# Antibody Fv edits against a bacterial PTS EIIB domain

The target was a bacterial PTS EIIB type-2 domain-containing protein.

Target sequence: MKKLMIMCGSGVATSTVVMGKVKQWLADEGLESQVKLYQSKVAEEVNHIDDYDIVVSTTLVPDNIKDKVINGVPLLTGMGSDQVFEEIKKEIEA

Starting Fv, numbered sequentially along each chain: VH: QVQLVQSGAEVKKPGASVKVSCKASGYISADQTFNWVRQAPGQGLEWMGWIFPAEGVTDYAQKVQGRVTMTADTSTSTAYMDLRSLRSDDTAVYYCARKVTTSGGSSYYVWGQGTTVTVSS VL: DIVMTQTPLSLSVTPGQPASISCKSSQSLRRGRRDLYLYWYLQKPGQPPQLLIYEISNRASGVPDRFSGSGSGTDFTLKISRVEAEDVGIYYCMQDRSGRLTFGQGTKVEIK

Here is the predicted structure of the unmutated complex.
Amino acid sequence: MKKLMIMCGSGVATSTVVMGKVKQWLADEGLESQVKLYQSKVAEEVNHIDDYDIVVSTTLVPDNIKDKVINGVPLLTGMGSDQVFEEIKKEIEA
Amino acid sequence: QVQLVQSGAEVKKPGASVKVSCKASGYISADQTFNWVRQAPGQGLEWMGWIFPAEGVTDYAQKVQGRVTMTADTSTSTAYMDLRSLRSDDTAVYYCARKVTTSGGSSYYVWGQGTTVTVSS
Amino acid sequence: DIVMTQTPLSLSVTPGQPASISCKSSQSLRRGRRDLYLYWYLQKPGQPPQLLIYEISNRASGVPDRFSGSGSGTDFTLKISRVEAEDVGIYYCMQDRSGRLTFGQGTKVEIK
């Protein structure tokens, strides 16, 4: 079971939208049983990314962890969401 | 090119505090962070913590937790490390360092020149 | 925190001979599909550490090809195929898997 963290900025509405899209995608791909989904703010989680197997962020992240975080901005905009999900799937299957 | 220039050497007495500055120039970004690493004479490198100025988030090493405050002034791209209640074993060279990511996605650290802090009675 | 252990802590090398430095981490530096969170630095006397190898095996700009890095997981190696006088100093491995940096104890390389 992989731990998937979705980090968002301080805005509540954007995190709800992104979580909904990720939950639906996990269901559509039959991956729900392989992934435990978490959600938090960047400021709260930036020091705890080792607690999770896969980390996605929809907002600015520190350059110290940028190479450890999947860029999830396309999940907000809807443009390029498939590419984000492909990266997540690759990390689930690693 | 990223460059980090630090403030000059300091001599302090036990119980005092010191504030070291680190000014970044060249490539400046909203996601920049500043790490602080120190090295006591004849010893290895010891990470002290980091600050992410955009969110004001810090993470401190256990050994200095409670005695250190890291801050930044984003308008001048300058980070500060304030170490309080100084002890003789805080005598060290203090470095700032910043992670830089290339266009190819590779990462490495750029280091400041170091600031010598001597704590003696 | 991830503990980094270097061996040996000191090397005395005849010029032109190879040297090898081991760095072991207390836990895997692999994160998903990436295993790239290991760096090597050389600190010459009176200078800040300078980057030699980033992401396990990539030489930094200006670093001679006699330096090579390898390894994965918990076991990493820096090799110098032919030690020269300018290679004297203290070598450190460093990890940043979590964003909290930790360093090996250092390996002092000297010419004998």
């Amino acid at each position: 079971m992989k731990k998937l963290m979705i980090m968002c900025g301080s805005g509540v509405a954007t995190s709800t939208v992104v979580m909904g899209k990720v939950k639906q995608w996990l269901a559509d791909e039959g991956l729900e049983s392989q992934v435990k989904l978490y959600q938090s703010k960047v400021a709260e989680e930036v020091n705890h990314i080792d607690d999770y197997d896969i980390v996605v962020s929809t907002t600015l992240v520190p350059d110290n962890i940028k190479d450890k975080v999947i860029n999830g901005v396309p999940l907000l905009t809807g443009m390029g969401s498939d590419q984000v999900f492909e990266e997540i799937k690759k990390e689930i299957e690693a | 090119q990223v460059q980090l220039v630090q403030s000059g050497a300091e001599v302090k007495k036990p119980g005092a505090s010191v504030k070291v500055s680190c000014k970044a120039s060249g490539y400046i970004s909203a996601d920049q962070t500043f790490n602080w690493v120190r090295q006591a004479p004849g010893q290895g490198l010891e990470w002290m913590g980091w600050i992410f100025p955009a969110e004001g988030v810090t993470d401190y090493a256990q050994k200095v937790q409670g005695r250190v405050t890291m801050t930044a002034d984003t308008s001048t791209s300058t980070a500060y490390m304030d170490l309080r209640s100084l002890r003789s074993d805080d005598t060290a060279v203090y470095y700032c360092a910043r992670k830089v990511t290339t266009s190819g996605g590779s990462s490495y650290y750029v280091w400041g020149q170091g600031t010598t802090v001597t704590v003696s009675s | 925190d991830i503990v980094m252990t270097q061996t040996p802590l000191s090397l005395s090398v005849t010029p032109g001979q190879p040297a090898s430095i081991s760095c072991k981490s207390s836990q895997s530096l692999r994160r998903g599909r990436r295993d790239l969170y290991l760096y090597w630095y050389l600190q010459k006397p009176g200078q800040p550490p300078q980057l030699l190898i980033y992401e396990i095996s990539n030489r930094a700009s200006g670093v001679p090809d006699r330096f090579s890095g390898s390894g994965s997981g918990t076991d990493f190696t820096l090799k110098i195929s032919r030690v020269e006088a300018e290679d004297v100093g203290i070598y450190y491995c460093m990890q940043d898997r979590s964003g909290r940096l930790t360093f090996g104890q250092g390996t002092k390389v000297e010419i004998k």

The structures and outcomes here are all computational: a prediction, not an assay, decided each verdict.

## Trial 1: VH Phe52Val

VH Phe52, in CDR-H2, rested against the target's Leu60, Val61 and Pro62. In the prediction, Phe52Val seemed to hurt binding badly, so the starting design remained the parent sequence. The variant could not be placed reliably on the target. Valine is hydrophobic too, but it was probably too short to cover this nonpolar stretch as the ring had.

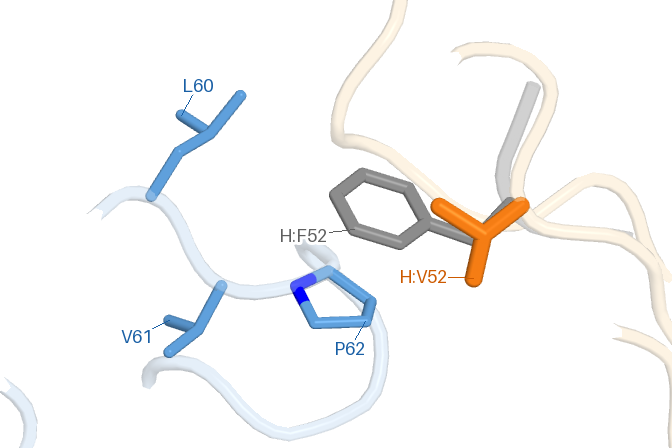
VH Phe52Val laid onto the earlier design's pose, with the old side chain in gray, the new one in orange and target Leu60, Val61 and Pro62 in blue. Only one of the repeated predictions is pictured each time, with dashes for its possible hydrogen bonds; the discussion ignores those that don't recur across predictions.

## Trial 2: VH Asp31Ser

VH Asp31, in CDR-H1, touched target Leu60 and formed a salt bridge with Lys66. Its backbone hydrogen-bonded to that of target Asp63, leaving their negative charges close together. The predicted effect of Asp31Ser on binding was favorable, and the edit entered the parent sequence.

Serine kept the backbone bond and hydrogen-bonded to target Lys66 and the Val61 backbone. Relief of charge repulsion plausibly outweighed the losses, which included the Lys66 salt bridge and the bonds from VH Thr33 and VH Arg98 to target Asp63.

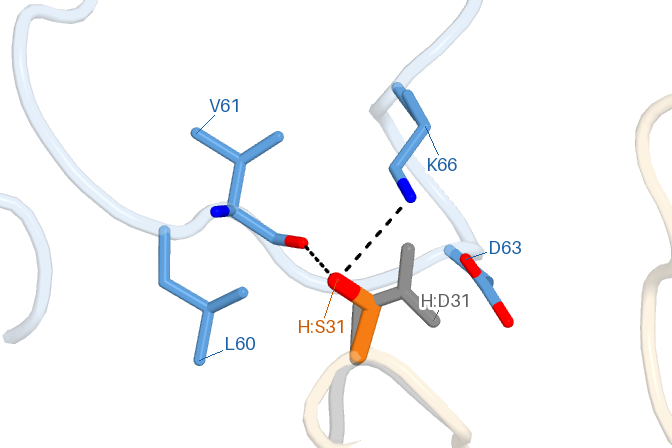
VH Asp31Ser with target Leu60, Val61, Asp63 and Lys66.

## Trial 3: VH Thr33Ser

VH Thr33, also in CDR-H1, sat against target Pro62 and Asn64 and hydrogen-bonded to the latter. Carrying Thr33Ser, the Fv was predicted to bind far worse than the parent sequence, and the edit was dropped. No dependable complex emerged. Serine retains the hydroxyl, which suggests that threonine's methyl group mattered, either for packing or for orienting the hydrogen bond.

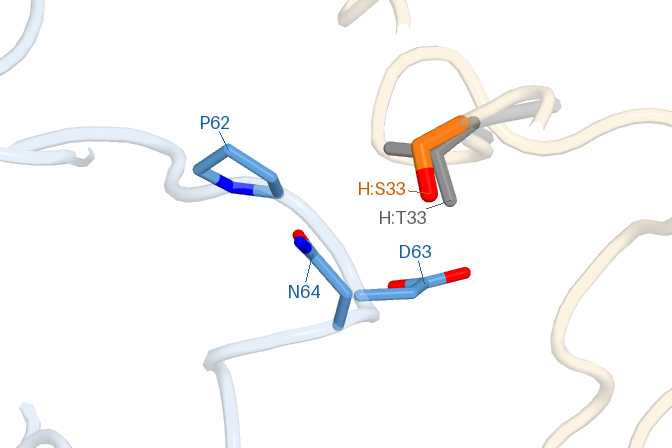
VH Thr33Ser beside target Pro62, Asp63 and Asn64.

## Trial 4: VH Ser31Asn

VH Ser31 hydrogen-bonded to target Lys66 and the backbones of Val61 and Asp63. Set against the parent sequence, the Ser31Asn variant was a much weaker predicted binder, so serine stayed. The variant's placement was uncertain. Asparagine can also form hydrogen bonds, but its larger amide may have had the wrong geometry so close to the target's main chain.

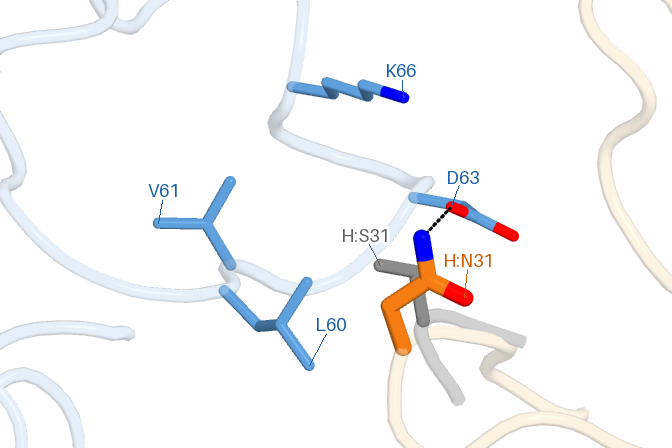
VH Ser31Asn with target Leu60, Val61, Asp63 and Lys66.

## Trial 5: VH Thr33Glu

This edit put an acid in place of the threonine lying against target Pro62 and Asn64. As modelled, Thr33Glu appeared to damage binding severely and was discarded. There was no trustworthy structure to inspect, but a longer side chain could have crowded the site while bringing negative charge toward target Asp63.

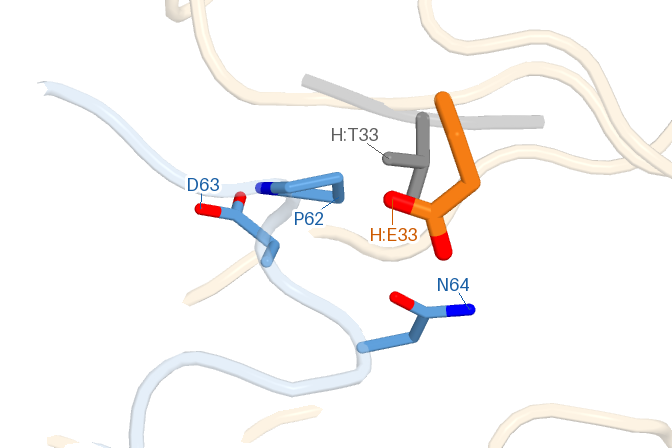
VH Thr33Glu near target Pro62, Asp63 and Asn64.

## Trial 6: VH Phe52Leu

Here leucine replaced the ring covering target Leu60, Val61 and Pro62. The computed effect of Phe52Leu on binding was strongly unfavorable, and phenylalanine stayed. As with valine, the prediction settled on no clear arrangement. Taken together, these results suggested that hydrophobicity alone was insufficient and that the site favored a broad, flat side chain.

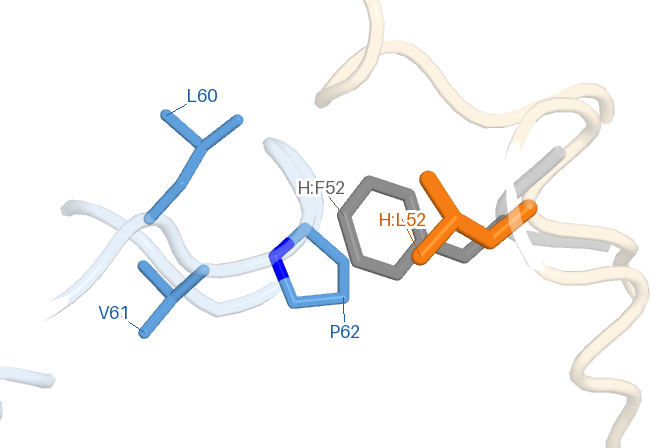
VH Phe52Leu with target Leu60, Val61 and Pro62.

## Trial 7: VL Arg33Tyr

VL Arg33, in CDR-L1, lay along Lys90, Glu91 and Ala94 at the target's C-terminal end, with a salt bridge and a backbone hydrogen bond to Glu91. With Arg33Tyr, the Fv was expected to bind much worse than the parent sequence, which kept arginine. The new contacts could not be established. Tyrosine offers bulk but no positive charge, so loss of the salt bridge was a likely cause.

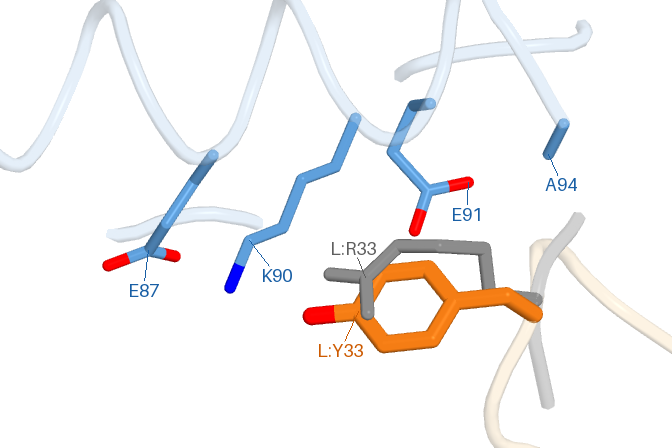
VL Arg33Tyr with target Glu87, Lys90, Glu91 and Ala94.

## Trial 8: VH Lys99Tyr

VH Lys99, in CDR-H3, leaned on target Asn64, hydrogen-bonded to its backbone and formed a salt bridge with Asp67, though it also lay near the target's positive Lys68. The Lys99Tyr variant was modelled as a far weaker binder than the parent sequence and was set aside. It gave no credible bound structure. A rigid, neutral ring probably could not reproduce lysine's flexible reach or its charge pairing.

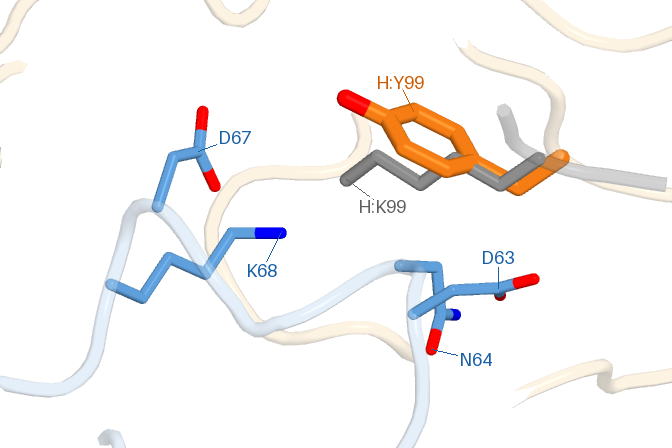
VH Lys99Tyr among target Asp63, Asn64, Asp67 and Lys68.

## Trial 9: VH Lys99Gln

The same lysine, contacting target Asn64 and Asp67, was changed to a flexible, neutral amide. Lys99Gln looked very harmful to predicted binding, so lysine remained. Again the Fv's position was unresolved. Since glutamine fared badly without tyrosine's bulk, the attraction to target Asp67 was probably worth more than any relief from repulsion by Lys68.

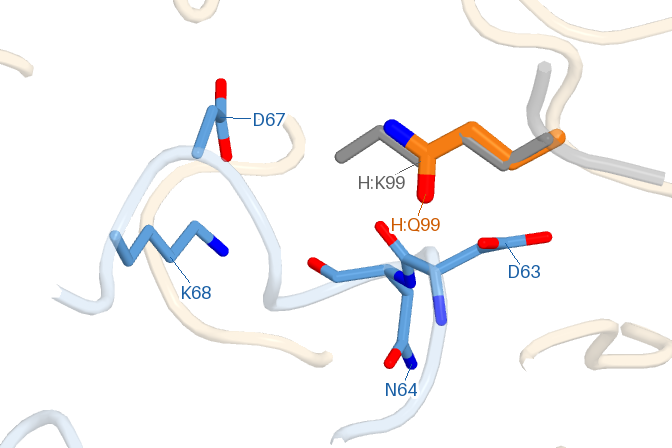
VH Lys99Gln among target Asp63, Asn64, Asp67 and Lys68.

## Trial 10: VH Phe52Trp

The phenylalanine over target Leu60, Val61 and Pro62 was next exchanged for tryptophan. Phe52Trp had a favorable effect on computed binding and joined VH Ser31 in the parent sequence.

The indole kept those contacts and also reached target Val42 and Val46 on the neighboring helix. Elsewhere, VH Ser31 met target Pro62 and VH Arg98 regained its salt bridge with Asp63, while VH Lys99 and VL Tyr37 lost hydrogen bonds to the target backbone. A preference for a large aromatic surface would explain this result along with those for valine and leucine.

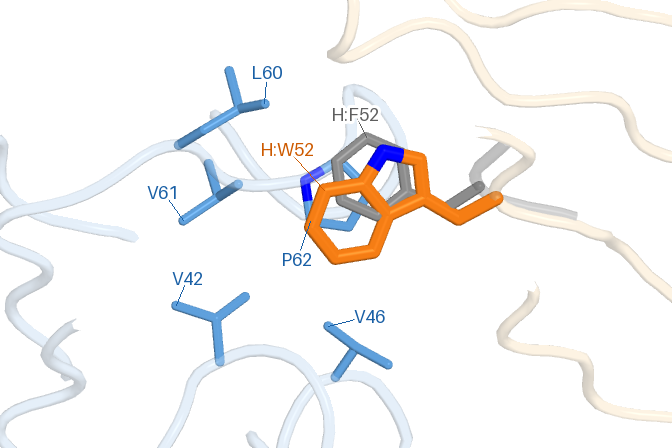
VH Phe52Trp with target Val42, Val46, Leu60, Val61 and Pro62.

## Trial 11: VH Gln32Tyr

VH Gln32, in CDR-H1, only grazed target Asp63. Carrying Gln32Tyr, the Fv was predicted to bind about as well as the parent sequence, and the edit was not kept. Tyrosine made similarly marginal contact, so this side chain apparently contributed little, despite the sensitivity of its neighbors.

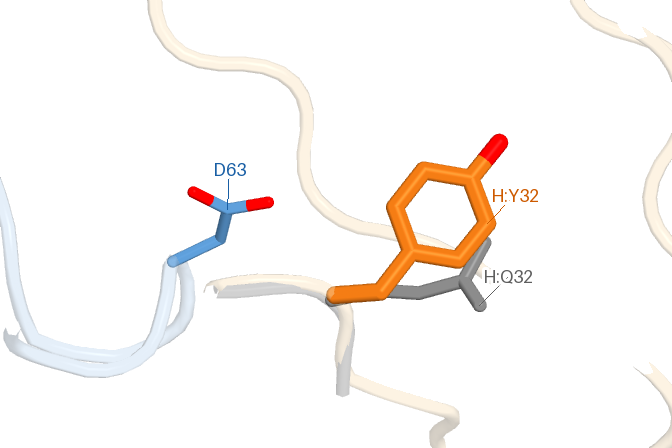
VH Gln32Tyr with target Asp63.

## Trial 12: VL Tyr37Phe

VL Tyr37, in CDR-L1, lay against target Lys68, and this edit removed its hydroxyl. Compared with the parent sequence, the Tyr37Phe variant was a stronger predicted binder, and the edit was carried forward.

Phenylalanine preserved the Lys68 contact, and the other changes appeared in VH. Trp50 gained a hydrogen bond to target Asn47, Glu55 met target Ala43, and Lys99 recovered its bond to the target Asn64 backbone. Meanwhile, VH Trp52 drew away from target Val46, Leu60 and Val61. The hydroxyl may have been dispensable once its bond to the target Asp67 backbone disappeared in trial 10, but the local contacts did not explain the gain.

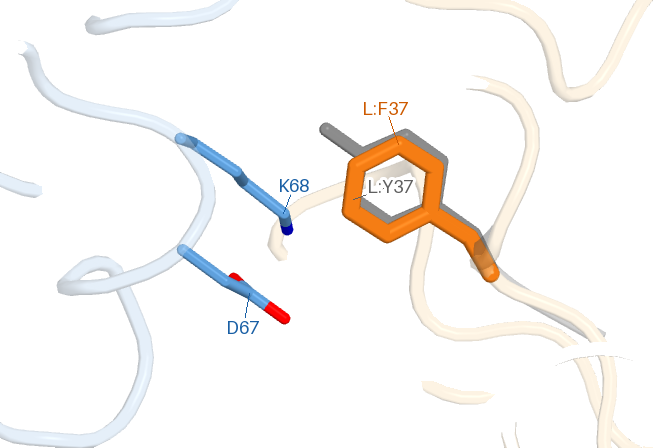
VL Tyr37Phe beside target Asp67 and Lys68.

## Trial 13: VH Gln32Tyr

This edit was repeated with VL Phe37 now in place, while VH Gln32 still only brushed target Asp63. Gln32Tyr seemed neutral for modelled binding, and glutamine stayed. The ring again hardly engaged the target, supporting the view that this position was peripheral in both backgrounds.

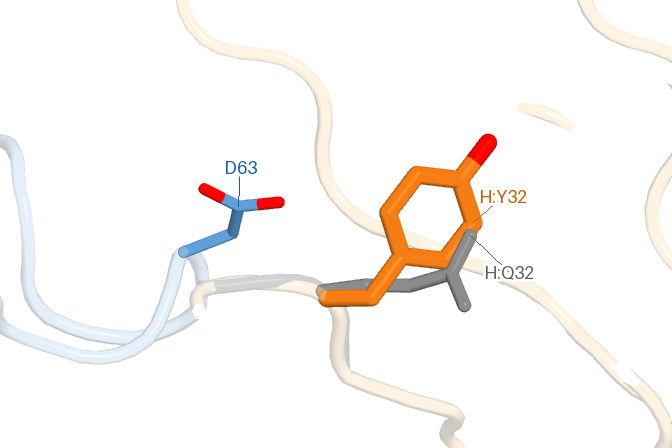
VH Gln32Tyr near target Asp63.

## Trial 14: VH Thr58Ile

VH Thr58, in CDR-H2, hydrogen-bonded through its backbone to target Asn47. The predicted effect of Thr58Ile on binding was essentially nil, leaving the parent sequence unchanged. Isoleucine made the same bond, probably because a main-chain contact depends little on the side chain. Nearby, VH Trp52 regained target Val46 and Val61, while VH Glu55 lost its packing against Ala43.

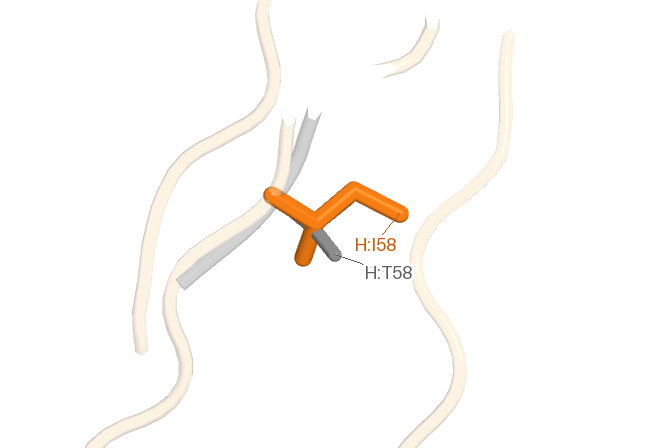
VH Thr58Ile, with no target residue close enough to be drawn.

## Trial 15: VH Glu55Leu

VH Glu55, in CDR-H2, rested on Ala43 in a target helix. With Glu55Leu, the Fv was computed to bind far worse than the parent sequence, so glutamate was retained.

Leucine scarcely reached Ala43. VH Thr33 and VH Asn35 both lost their hold on target Asn64, although Thr33 gained a hydrogen bond to Asp63 and VH Trp52 returned to Leu60 and Val61. The cost may therefore have come partly from a shift of the interface around Asn64.

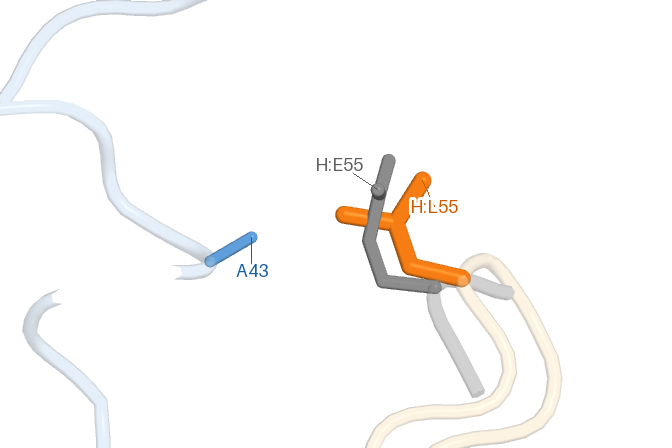
VH Glu55Leu with target Ala43.

## Trial 16: VL Phe37Arg

VL Phe37 provided a neutral surface against target Lys68. The Phe37Arg variant was predicted to be a much weaker binder than the parent sequence and was dropped. Arginine only skimmed target Asp67 and Lys68. VH Glu55 and VH Thr101 also lost their packing against target Ala43 and Lys66, respectively, though VH Trp52 picked up Leu60. The edit probably gave up useful ring packing and put positive charge near a lysine, without pairing with Asp67.

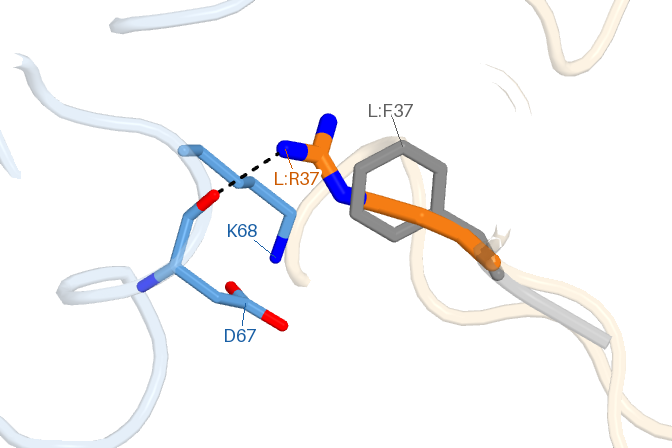
VL Phe37Arg beside target Asp67 and Lys68.

## Trial 17: VL Arg33Asp

By now VL Arg33 formed salt bridges with target Glu87 and Glu91, while still lying against Ala94 and the like-charged Lys90. In the prediction, Arg33Asp seemed to weaken binding drastically, and arginine stayed. No reliable binding mode was found. Aspartate would be expected to repel the glutamates, and the tyrosine result likewise pointed to a need for positive charge here.

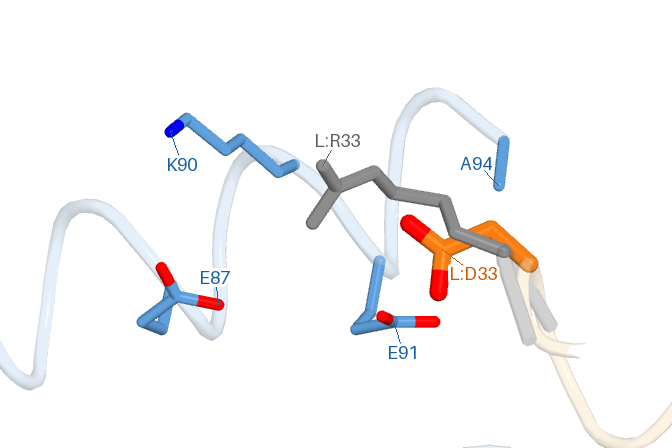
VL Arg33Asp laid onto the earlier design's pose, with target Glu87, Lys90, Glu91 and Ala94.

## Trial 18: VH Glu55Asp

This edit shortened the side chain resting on target Ala43 while preserving its charge. The computed effect of Glu55Asp on binding was strongly unfavorable, and it was not adopted.

Aspartate made only glancing contact with Ala43. VH Lys99 lost its bond to the target Asn64 backbone and VH Thr101 left Lys66, while VH Trp52 regained Leu60 and Val61. Both aspartate and leucine are shorter than glutamate, so reach may have mattered, although such a modest contact did not fully explain penalties this large.

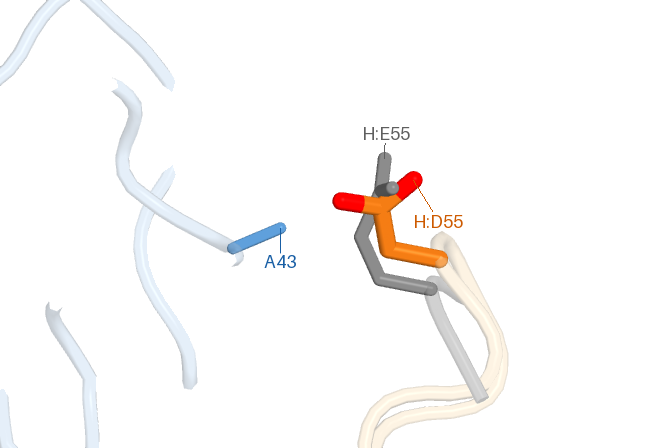
VH Glu55Asp with target Ala43.

## The best design and what the predictions favor

The top-ranked design was the trial 12 variant, combining VH Asp31Ser, VH Phe52Trp and VL Tyr37Phe. It was predicted to bind far better than the start, and its interface was modelled with confidence.

Final Fv: VH: QVQLVQSGAEVKKPGASVKVSCKASGYISASQTFNWVRQAPGQGLEWMGWIWPAEGVTDYAQKVQGRVTMTADTSTSTAYMDLRSLRSDDTAVYYCARKVTTSGGSSYYVWGQGTTVTVSS VL: DIVMTQTPLSLSVTPGQPASISCKSSQSLRRGRRDLFLYWYLQKPGQPPQLLIYEISNRASGVPDRFSGSGSGTDFTLKISRVEAEDVGIYYCMQDRSGRLTFGQGTKVEIK

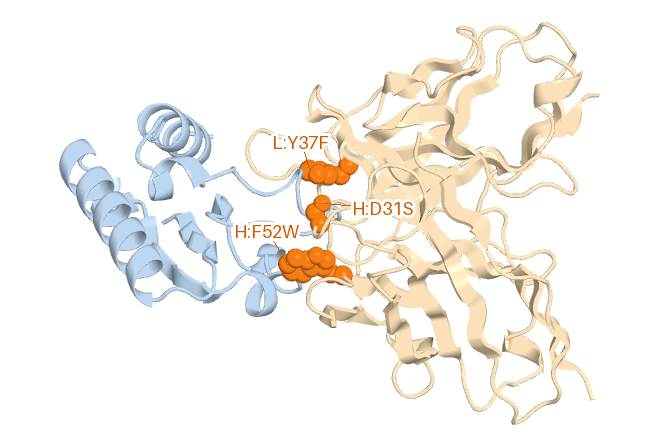
The whole final complex, with the target in pale blue, the Fv in pale orange and the side chains that differ from the start as orange spheres.

Along the target loop from Leu60 to Asn64, the predictions favored small, closely fitted polar residues: serine at VH 31 and threonine at VH 33. Where that loop met the helix bearing Val42 and Ala43, they favored a large aromatic at VH 52, with tryptophan ahead of phenylalanine, and glutamate at VH 55. The target's acidic sites favored long, positive side chains, with VH Lys99 facing Asp67 and VL Arg33 facing Glu87 and Glu91. Target Lys68 was best matched by a nonpolar ring at VL 37.

Other modelled contacts were never tested by an edit. These included VH Trp50 against target Val46, Pro62 and Asn64, VH Asn35 with Asn64, VH Arg98 with Asp63, and VL Arg31 and Arg97 with Asp50. VH 32 and VH 58 tolerated the replacements tried but gained nothing from them.

The predictions argued against smaller aliphatic residues at VH 52, loss of positive charge at VH 99 or VL 33, arginine at VL 37, and acids at VH 31 or VH 33 near target Asp63. They also gave little reason to assume that a similar residue is safe, since VH Thr33Ser, Ser31Asn and Glu55Asp each sharply reduced predicted binding.